# Nanobody variants against a bacterial DM2 domain-containing protein

The target is a bacterial DM2 domain-containing protein, or possibly a single domain of it.

Target sequence: MAKTPTAAAAAPKTGGIHAPIQPSEDLAAIVGNDRLPRSEVIKKVWDYIKANNLQNPENKREIVADEKLKKIFGKDKVTMFEMNKHLAGHMKA

The binder is a nanobody (VHH), numbered sequentially along its chain.

Starting sequence: QVQLVESGGALVQPGGSLRLSCAASGFTFGIISMRWYRQAPGKEREWVAGIWLSDGSTGYEDSVEGRFTISRDDARNTVYLQMNSLKPEDTAVYYCAATRQVSDDDIKFYWGQGTQVTVSS

The predicted pose of the binder on its target:
């Protein structure tokens, strides 16, 4: 075995950037309860926004929050830049 | 407060057509979109079609695009859903919804009681 710490199947470190996260109860209503990487959770939220026609056509940076999204954002409107900040609070390692 | 009343649901044969109406009343100033959702038995409610009042742009869920058309009559605060080439999988309770901007930071969703559409031979 050439590299003992790495090749010896040392337990992977918890909390790496690709480690699955647990969605909150409110976020799970949109993305499900499965543990997923952060990038997959963000993609599923965008899929939901597009599937529900929640982007303002006059300003596509602006998201109109339906009842599920409002529980996550705490606001009736957010910009797409603000959205990642709100989502981070609902993803626990 | 906005009240929404749907009408026009019926039993139709596959391939048939139906037109739903949704009349809005009450505090209708500030409505920014009107939308149709549907809920089939045992399924979650899903978005079907919507119209944004600012520019008249419309959107449709993939399975209904080309078959359903949303339109509005601003003089009567009414939207319509023309449903053509109906299929059994279109069977659902159809709900009208409106989003109303009540302040710079506050948008509320309002829902009707629903109208039943059944597509079967």
């Amino acid at each position: 075995m050439a590299k003992t710490p790495t090749a010896a199947a040392a337990a992977p470190k918890t909390g790496g950037i690709h480690a699955p996260i647990q969605p909150s109860e409110d976020l799970a209503a949109i993305v499900g309860n499965d543990r997923l990487p952060r990038s997959e959770v963000i993609k599923k939220v965008w899929d939901y926004i597009k599937a529900n026609n929640l982007q303002n056509p006059e300003n596509k940076r602006e998201i109109v929050a339906d009842e599920k999204l409002k529980k996550i954002f705490g606001k009736d409107k957010v910009t797409m830049f603000e959205m990642n900040k709100h989502l981070a609070g609902h993803m626990k390692a | 407060q906005v009240q929404l009343v749907e009408s026009g649901g019926a039993l139709v044969q596959p391939g048939g057509s139906l037109r739903l109406s949704c009349a809005a009343s009450g505090f209708t100033f500030g409505i920014i979109s009107m939308r149709w959702y549907r809920q089939a038995p045992g399924k979650e409610r899903e978005w079907v079609a919507g119209i944004w009042l600012s520019d008249g742009s419309t959107g449709y869920e993939d399975s209904v695009e080309g078959r359903f058309t949303i339109s509005r009559d601003d003089a009567r605060n009414t939207v319509y859903l023309q449903m053509n080439s109906l299929k059994p999988e279109d069977t659902a309770v159809y709900y009208c919804a409106a989003t109303r901007q009540v302040s710079d930071d506050d948008i509320k969703f309002y829902w009707g009681q629903g109208t039943q559409v059944t597509v079967s031979s």

The site on the target runs from a helix (Ala51, Asn52) through a largely polar loop (Asn53 to Glu58) to the strand around Val64 and on to Lys68, and also takes in Asp76 and Lys77. In the starting design, the binder's Arg35, Trp47 and Trp52 meet the helix and loop, while its CDR3 lies against Val64 and Lys77. Every structure and outcome here is computed, and none comes from a measurement.

Round 1. F109K ranks lower than the starting design. The binder's Phe109, in CDR3, rests against target Val64 and Asp66, and with lysine there the complex cannot be modelled with confidence. A flexible, charged chain is probably a poor substitute for a ring covering a nonpolar valine.

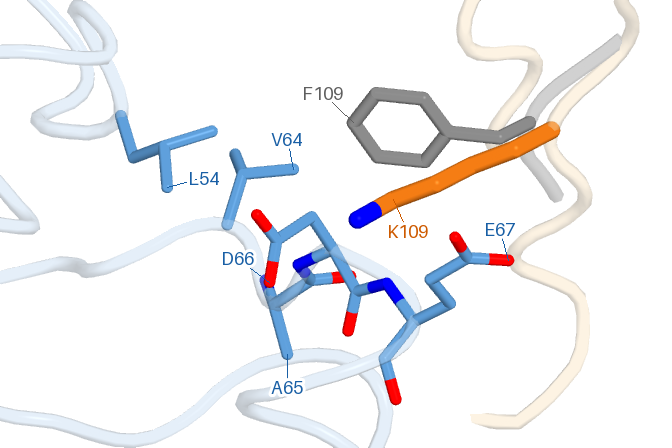
F109K overlaid on the earlier pose near target Val64 and Asp66, with the old side chain gray, the new one orange and target residues blue. Each close-up shows one of several predicted models, with close polar atoms joined by dashes; the discussion ignores those that don't recur across predictions.

Round 2. With G50L, predicted binding is reduced. The binder's Gly50, in CDR2, only grazes target Asn53, and the leucine variant has no reliable placement. Glycine may leave room for Asn53 that a larger residue would fill.

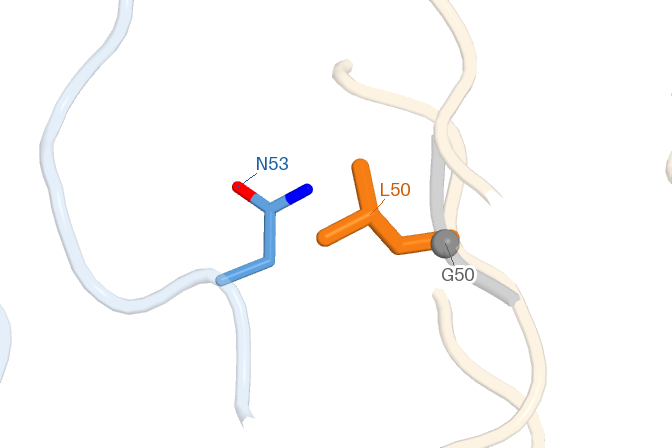
G50L beside target Asn53.

Round 3. W52Q/D105L is computed to be unfavorable. The binder's Trp52, in CDR2, hydrogen-bonds to target Asn53 and lies along Asn53 to Pro57 and Val64, whereas its Asp105, in CDR3, has no steady partner. The variant's pose is uncertain. Losing the broad indole ring is the likelier cause, though the pair does not separate the two swaps.

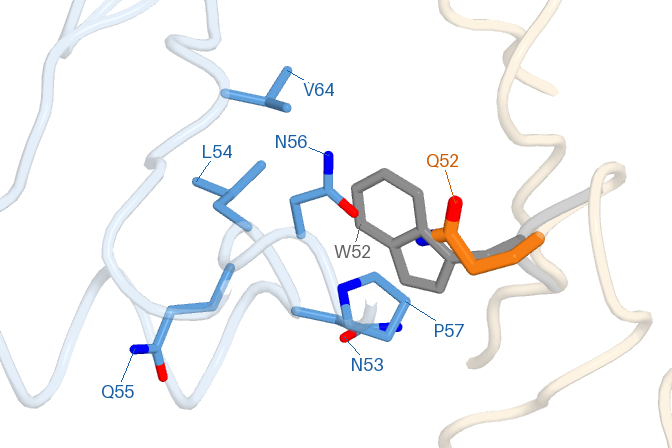
W52Q overlaid on the earlier pose, with target Asn53 to Pro57 and Val64.

Round 4. G50F lowers predicted affinity. A bulky ring replaces the glycine next to target Asn53, and again no dependable pose emerges. Taken with leucine, this suggests that space at binder position 50 is tight.

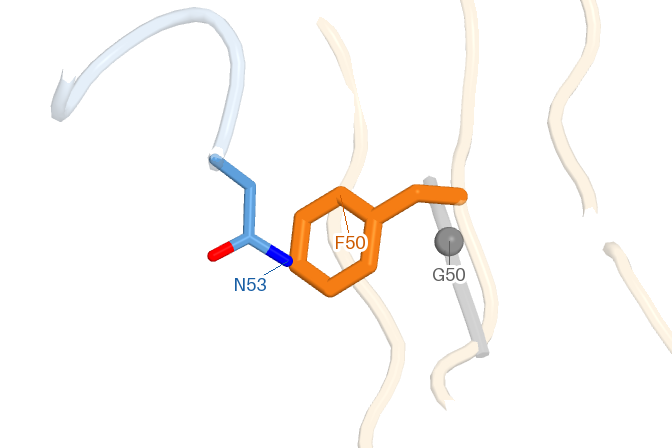
G50F beside target Asn53.

Round 5. D55S/F109Y ranks lower. Beforehand, the binder's Asp55, in CDR2, sits against target Pro57, and its Phe109 against Val64 and Asp66; afterward, the placement is too uncertain to read. The added hydroxyl may fit poorly near the valine, but either swap could be responsible.

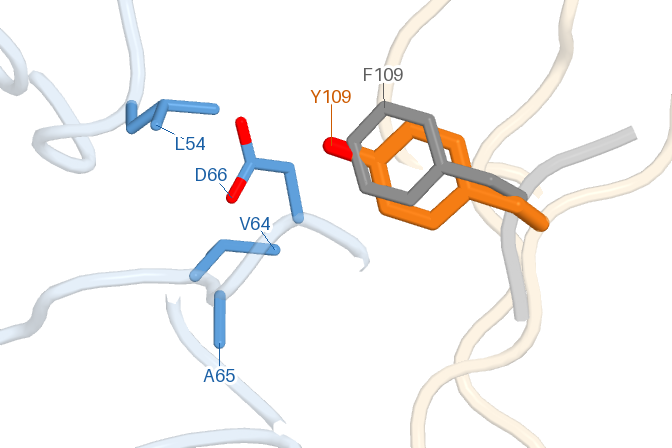
F109Y with target Leu54, Val64, Ala65 and Asp66.

Round 6. T99L improves predicted binding and becomes the running best. The binder's Thr99, in CDR3, makes no lasting contact, whereas leucine just reaches target Val64, and the binder's Arg35 now also packs against target Asn53. A longer, nonpolar side chain plausibly extends the cover that the binder's Ile107 and Phe109 give the valine.

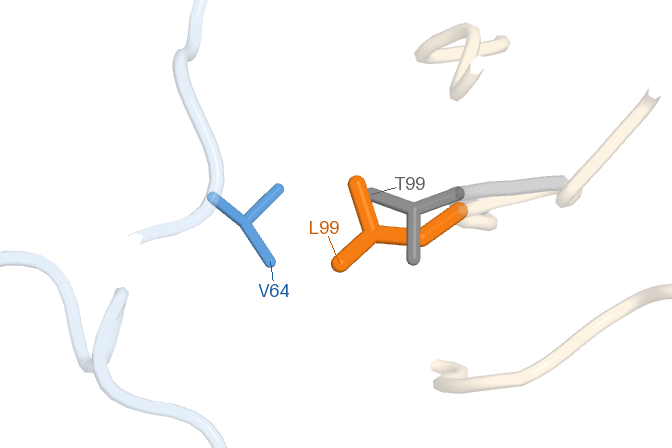
T99L near target Val64.

Round 7. I107T is predicted to destabilize the complex relative to the new running best. The binder's Ile107, in CDR3, packs against target Val64 and Lys77 and makes a backbone hydrogen bond to Asp76. Threonine only brushes these residues. The isoleucine's nonpolar bulk probably helps seat this stretch of CDR3, backbone included.

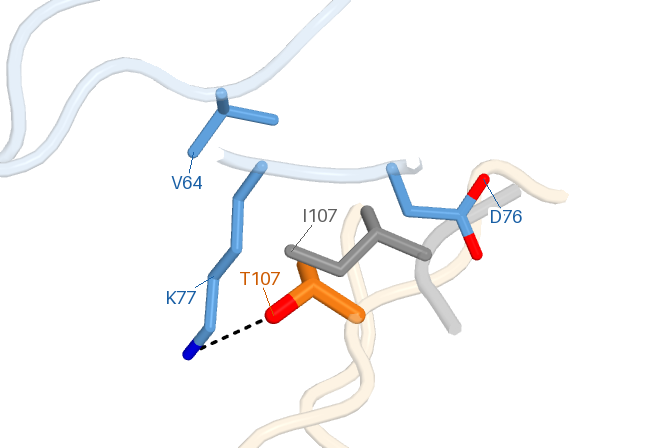
I107T with target Val64, Asp76 and Lys77.

Round 8. Predicted affinity is lower with S57Y. The binder's Ser57, in CDR2, skims target Pro57, and tyrosine packs against it, while the binder's Ser54 trades packing against target Glu58 for a hydrogen bond. Aromatic rings often sit well on proline, so these contacts do not explain the decline.

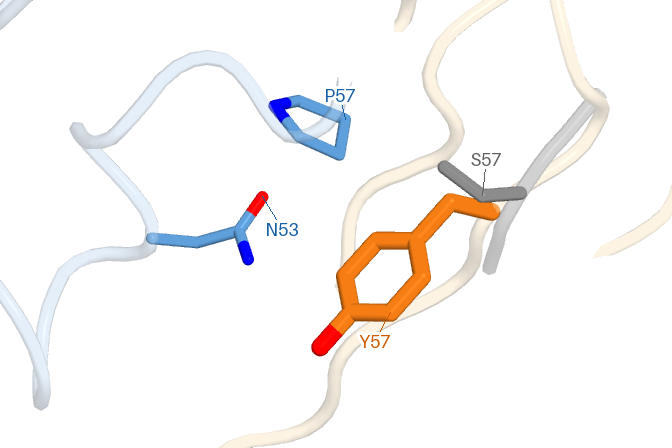
S57Y with target Asn53 and Pro57.

Round 9. R35Q/F109H ranks far lower. The binder's Arg35, in CDR1, hydrogen-bonds to the backbone of target Asn52 and Asn53, and further bonds to and packs against Asn53. Glutamine is shorter and neutral, while histidine puts a more polar ring where Phe109 meets target Val64. No trustworthy pose results, and both swaps may contribute.

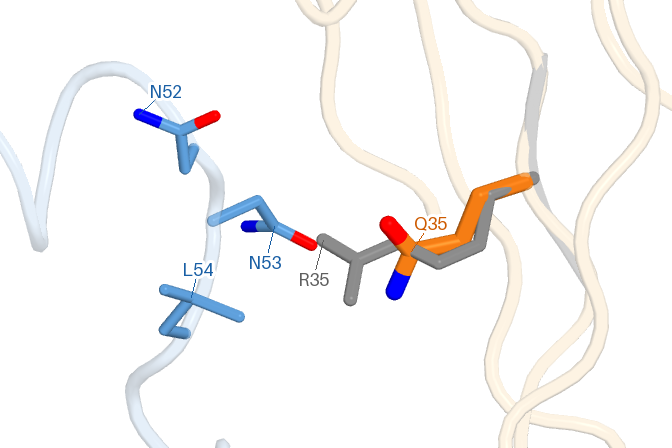
R35Q overlaid on the earlier pose, with target Asn52, Asn53 and Leu54.

Round 10. S57G/F109H reduces predicted binding. The swaps replace a serine lightly touching target Pro57 and the phenyl ring on target Val64 and Asp66, leaving the pose unresolved. Histidine is not tested alone, but every variant so far that replaces Phe109 ranks lower. The milder drop than in round 9 suggests that R35Q carries a cost of its own.

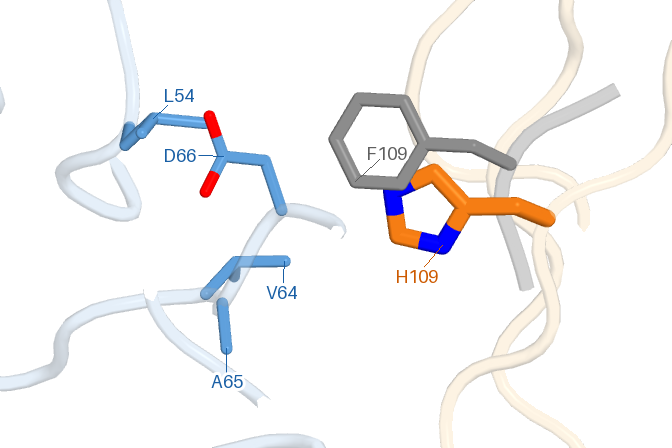
F109H with target Leu54, Val64, Ala65 and Asp66.

Round 11. D106E is computed to be favorable and joins T99L in the running best. Both before and after, this CDR3 residue holds a negative charge close to that of target Asp76. Glutamate's extra methylene might let the charges avoid each other more easily, but the contacts show no clear reason for the gain.

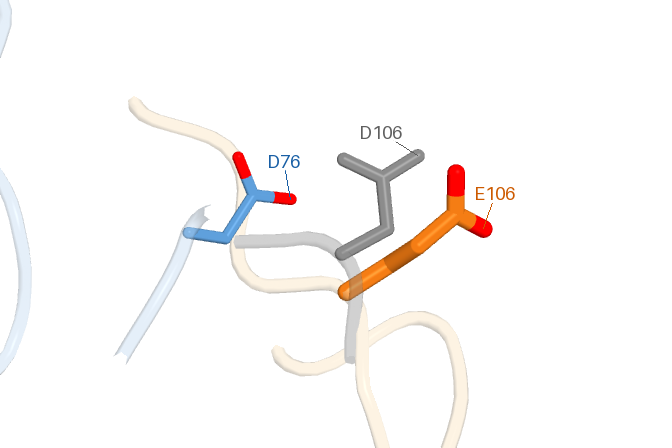
D106E near target Asp76.

Round 12. L99D is predicted to destabilize the complex greatly. The leucine's light touch on target Val64 gives way to a model with no settled pose. A carboxylate is costly to strip of water, and probably finds no compensating partner beside the valine.

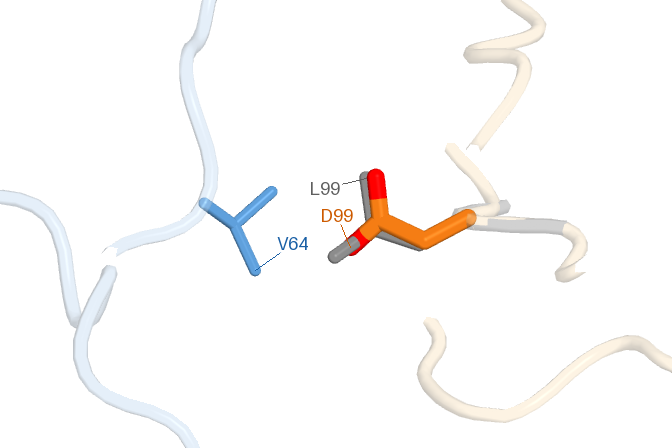
L99D overlaid on the earlier pose, near target Val64.

Round 13. With R35S, predicted affinity is far lower. The arginine's hydrogen bonds to target Asn52 and Asn53 are likely beyond the reach of serine, and the variant cannot be placed reliably. As a single swap, this shows how much the prediction depends on the binder's Arg35.

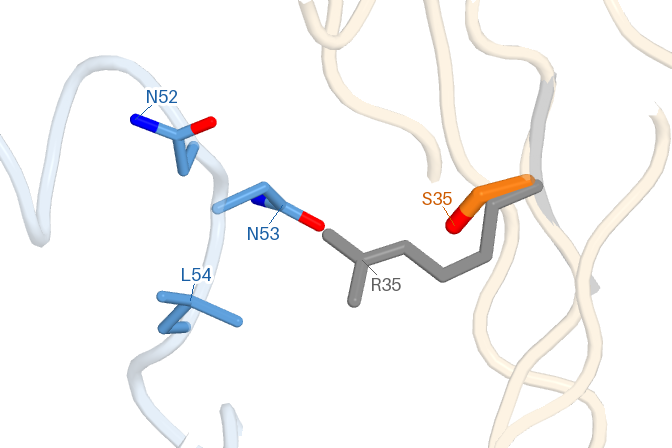
R35S overlaid on the earlier pose, with target Asn52, Asn53 and Leu54.

Round 14. R35Y/D55L is computed to be strongly unfavorable. It removes the arginine bonded to target Asn52 and Asn53 and the aspartate against target Pro57, and the new contacts are uncertain. Tyrosine has bulk but cannot donate hydrogen bonds to backbone carbonyls as a guanidinium group does. That could account for the drop, although D55L may add to it.

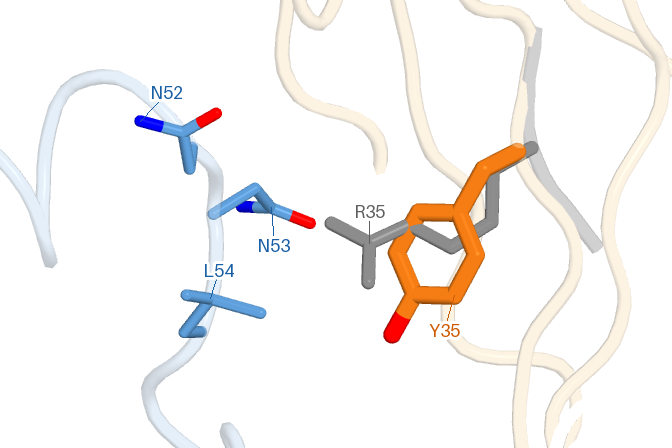
R35Y overlaid on the earlier pose, with target Asn52, Asn53 and Leu54.

Round 15. D105G leaves predicted binding essentially unchanged and is not carried forward. Aspartate and glycine alike only graze target Asp76 and Lys77, and the binder's Phe109 loses a contact with target Ala65 at no evident cost. The side chain at binder position 105 seems to matter little.

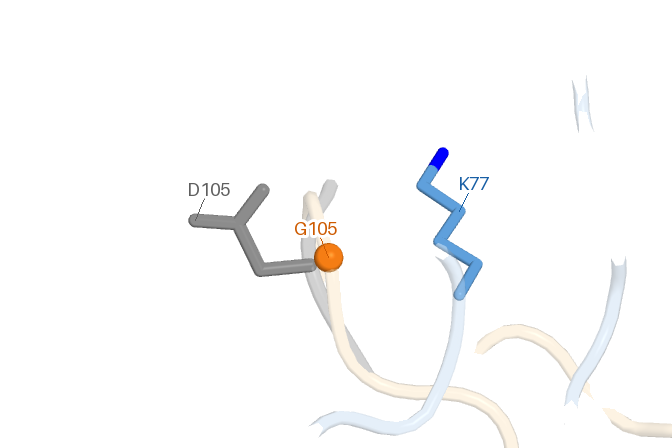
D105G near target Lys77.

Round 16. W52F ranks far below the running best. The tryptophan hydrogen-bonds to target Asn53 and lies against Gln55, Asn56 and Pro57, while the phenylalanine variant yields no convincing pose. An aromatic ring alone appears insufficient, perhaps because this one lacks both the indole's breadth and its NH donor.

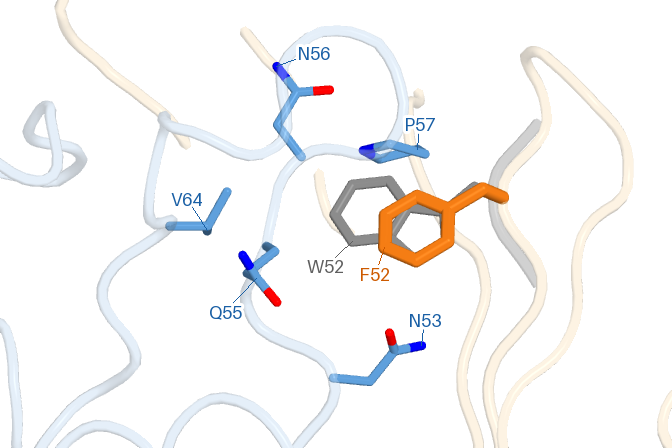
W52F with target Asn53, Gln55, Asn56, Pro57 and Val64.

Round 17. D55G/S57K gives higher predicted affinity, and both swaps enter the running best. Packing against target Pro57 passes from the binder's Asp55 to its new Lys57. The binder's Gly55 just touches target Glu58, and its Ser54 no longer packs there. Removing an acid and adding a base may suit a loop bearing Glu58, though no salt bridge appears and neither swap can be credited alone.

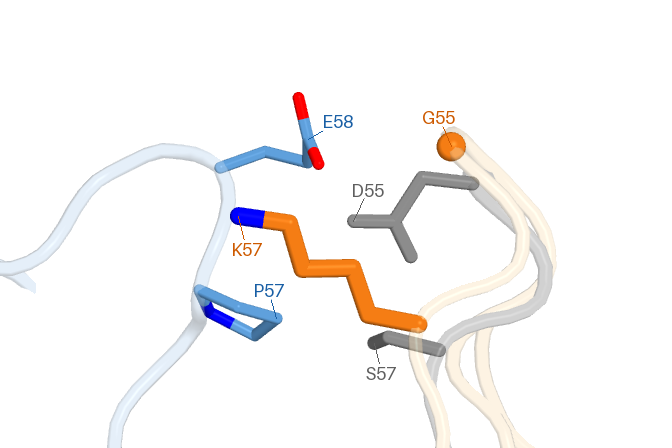
D55G/S57K with target Pro57 and Glu58.

Round 18. Q101R/D105E is predicted to stabilize the complex, and the pair is carried forward. In CDR3, the binder's Gln101 scarcely reaches target Lys77, whereas arginine forms a salt bridge with target Glu62, despite lying near the like charge of Lys77. The binder's Leu99 now packs against target Val64, while its Glu105 stays as peripheral as the aspartate. The salt bridge is the likeliest source of the gain, but Q101R is not tested alone.

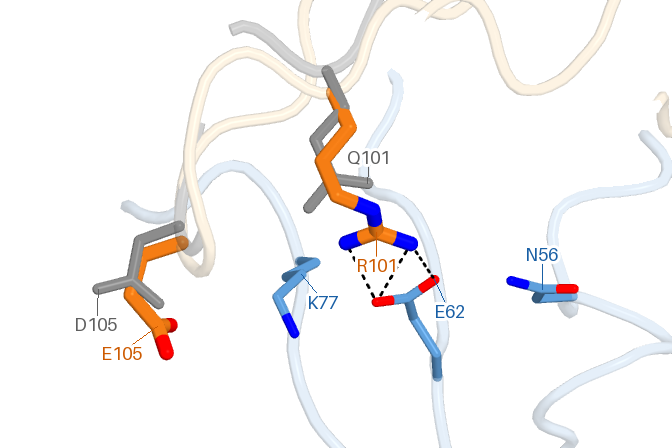
Q101R/D105E with target Asn56, Glu62 and Lys77.

Round 19. W52Q, this time alone, sharply reduces predicted binding. Where tryptophan bonds to target Asn53 and spreads along the loop, glutamine keeps only the contact with Pro57, and the binder shifts. Its Arg35 loses a hydrogen bond and packing at target Asn53, and its Lys57 leaves Pro57. New contacts, from binder Ile32 to target Pro57 and Glu58 and from binder Tyr37 to the target Asn52 backbone, do not compensate. Trp52 thus appears to hold its neighbors in register.

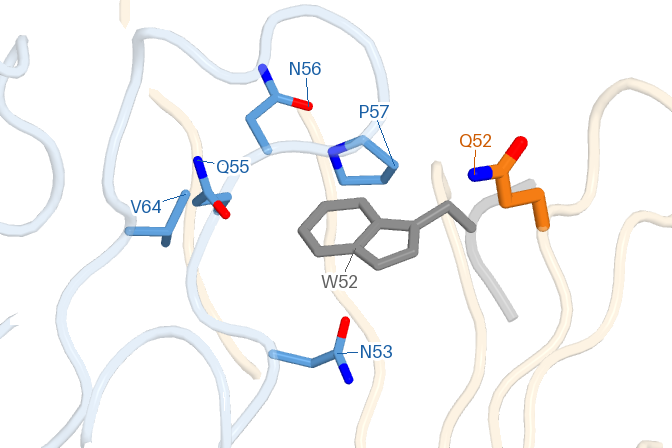
W52Q with target Asn53, Gln55, Asn56, Pro57 and Val64.

The best design overall is that of round 18, which carries D55G/S57K/T99L/Q101R/D105E/D106E. It ranks far higher than the start, and its interface is modelled with confidence.

Final sequence: QVQLVESGGALVQPGGSLRLSCAASGFTFGIISMRWYRQAPGKEREWVAGIWLSGGKTGYEDSVEGRFTISRDDARNTVYLQMNSLKPEDTAVYYCAALRRVSDEEIKFYWGQGTQVTVSS

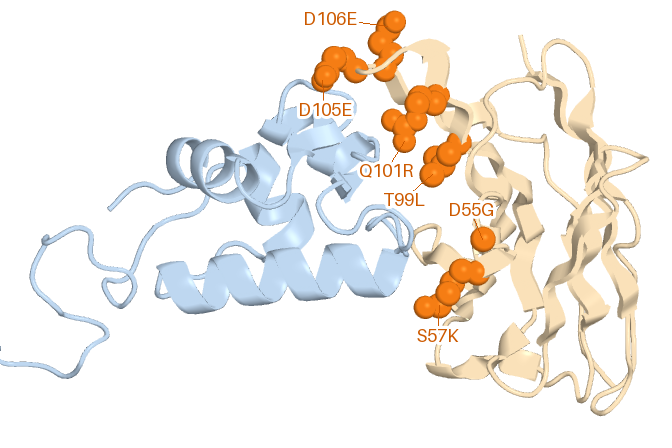
The final complex, with the target pale blue, the binder pale orange and the side chains that differ from the start as orange spheres.

Against this target, the predictions favor a binder that holds target Asn53 and its loop with Arg35 and Trp52, a long hydrogen-bond donor and a broad ring that can also donate. They also favor nonpolar cover for target Val64, supplied by the binder's Leu99, Ile107 and Phe109. In the framework, Trp47 lies against target Ala51 to Asn53 and Glu44 pairs with target Lys68, though no round tests either.

Around this core, the favored binder has Arg101 facing target Glu62 and Gly55 with Lys57 near target Pro57 and Glu58, all supported only by paired swaps. Glutamate is preferred to aspartate at binder position 106, and position 105 appears tolerant. The predictions disfavor replacing Arg35 or Trp52, adding bulk at Gly50, placing tyrosine at binder position 57, and bringing charged or polar side chains to the positions that cover target Val64.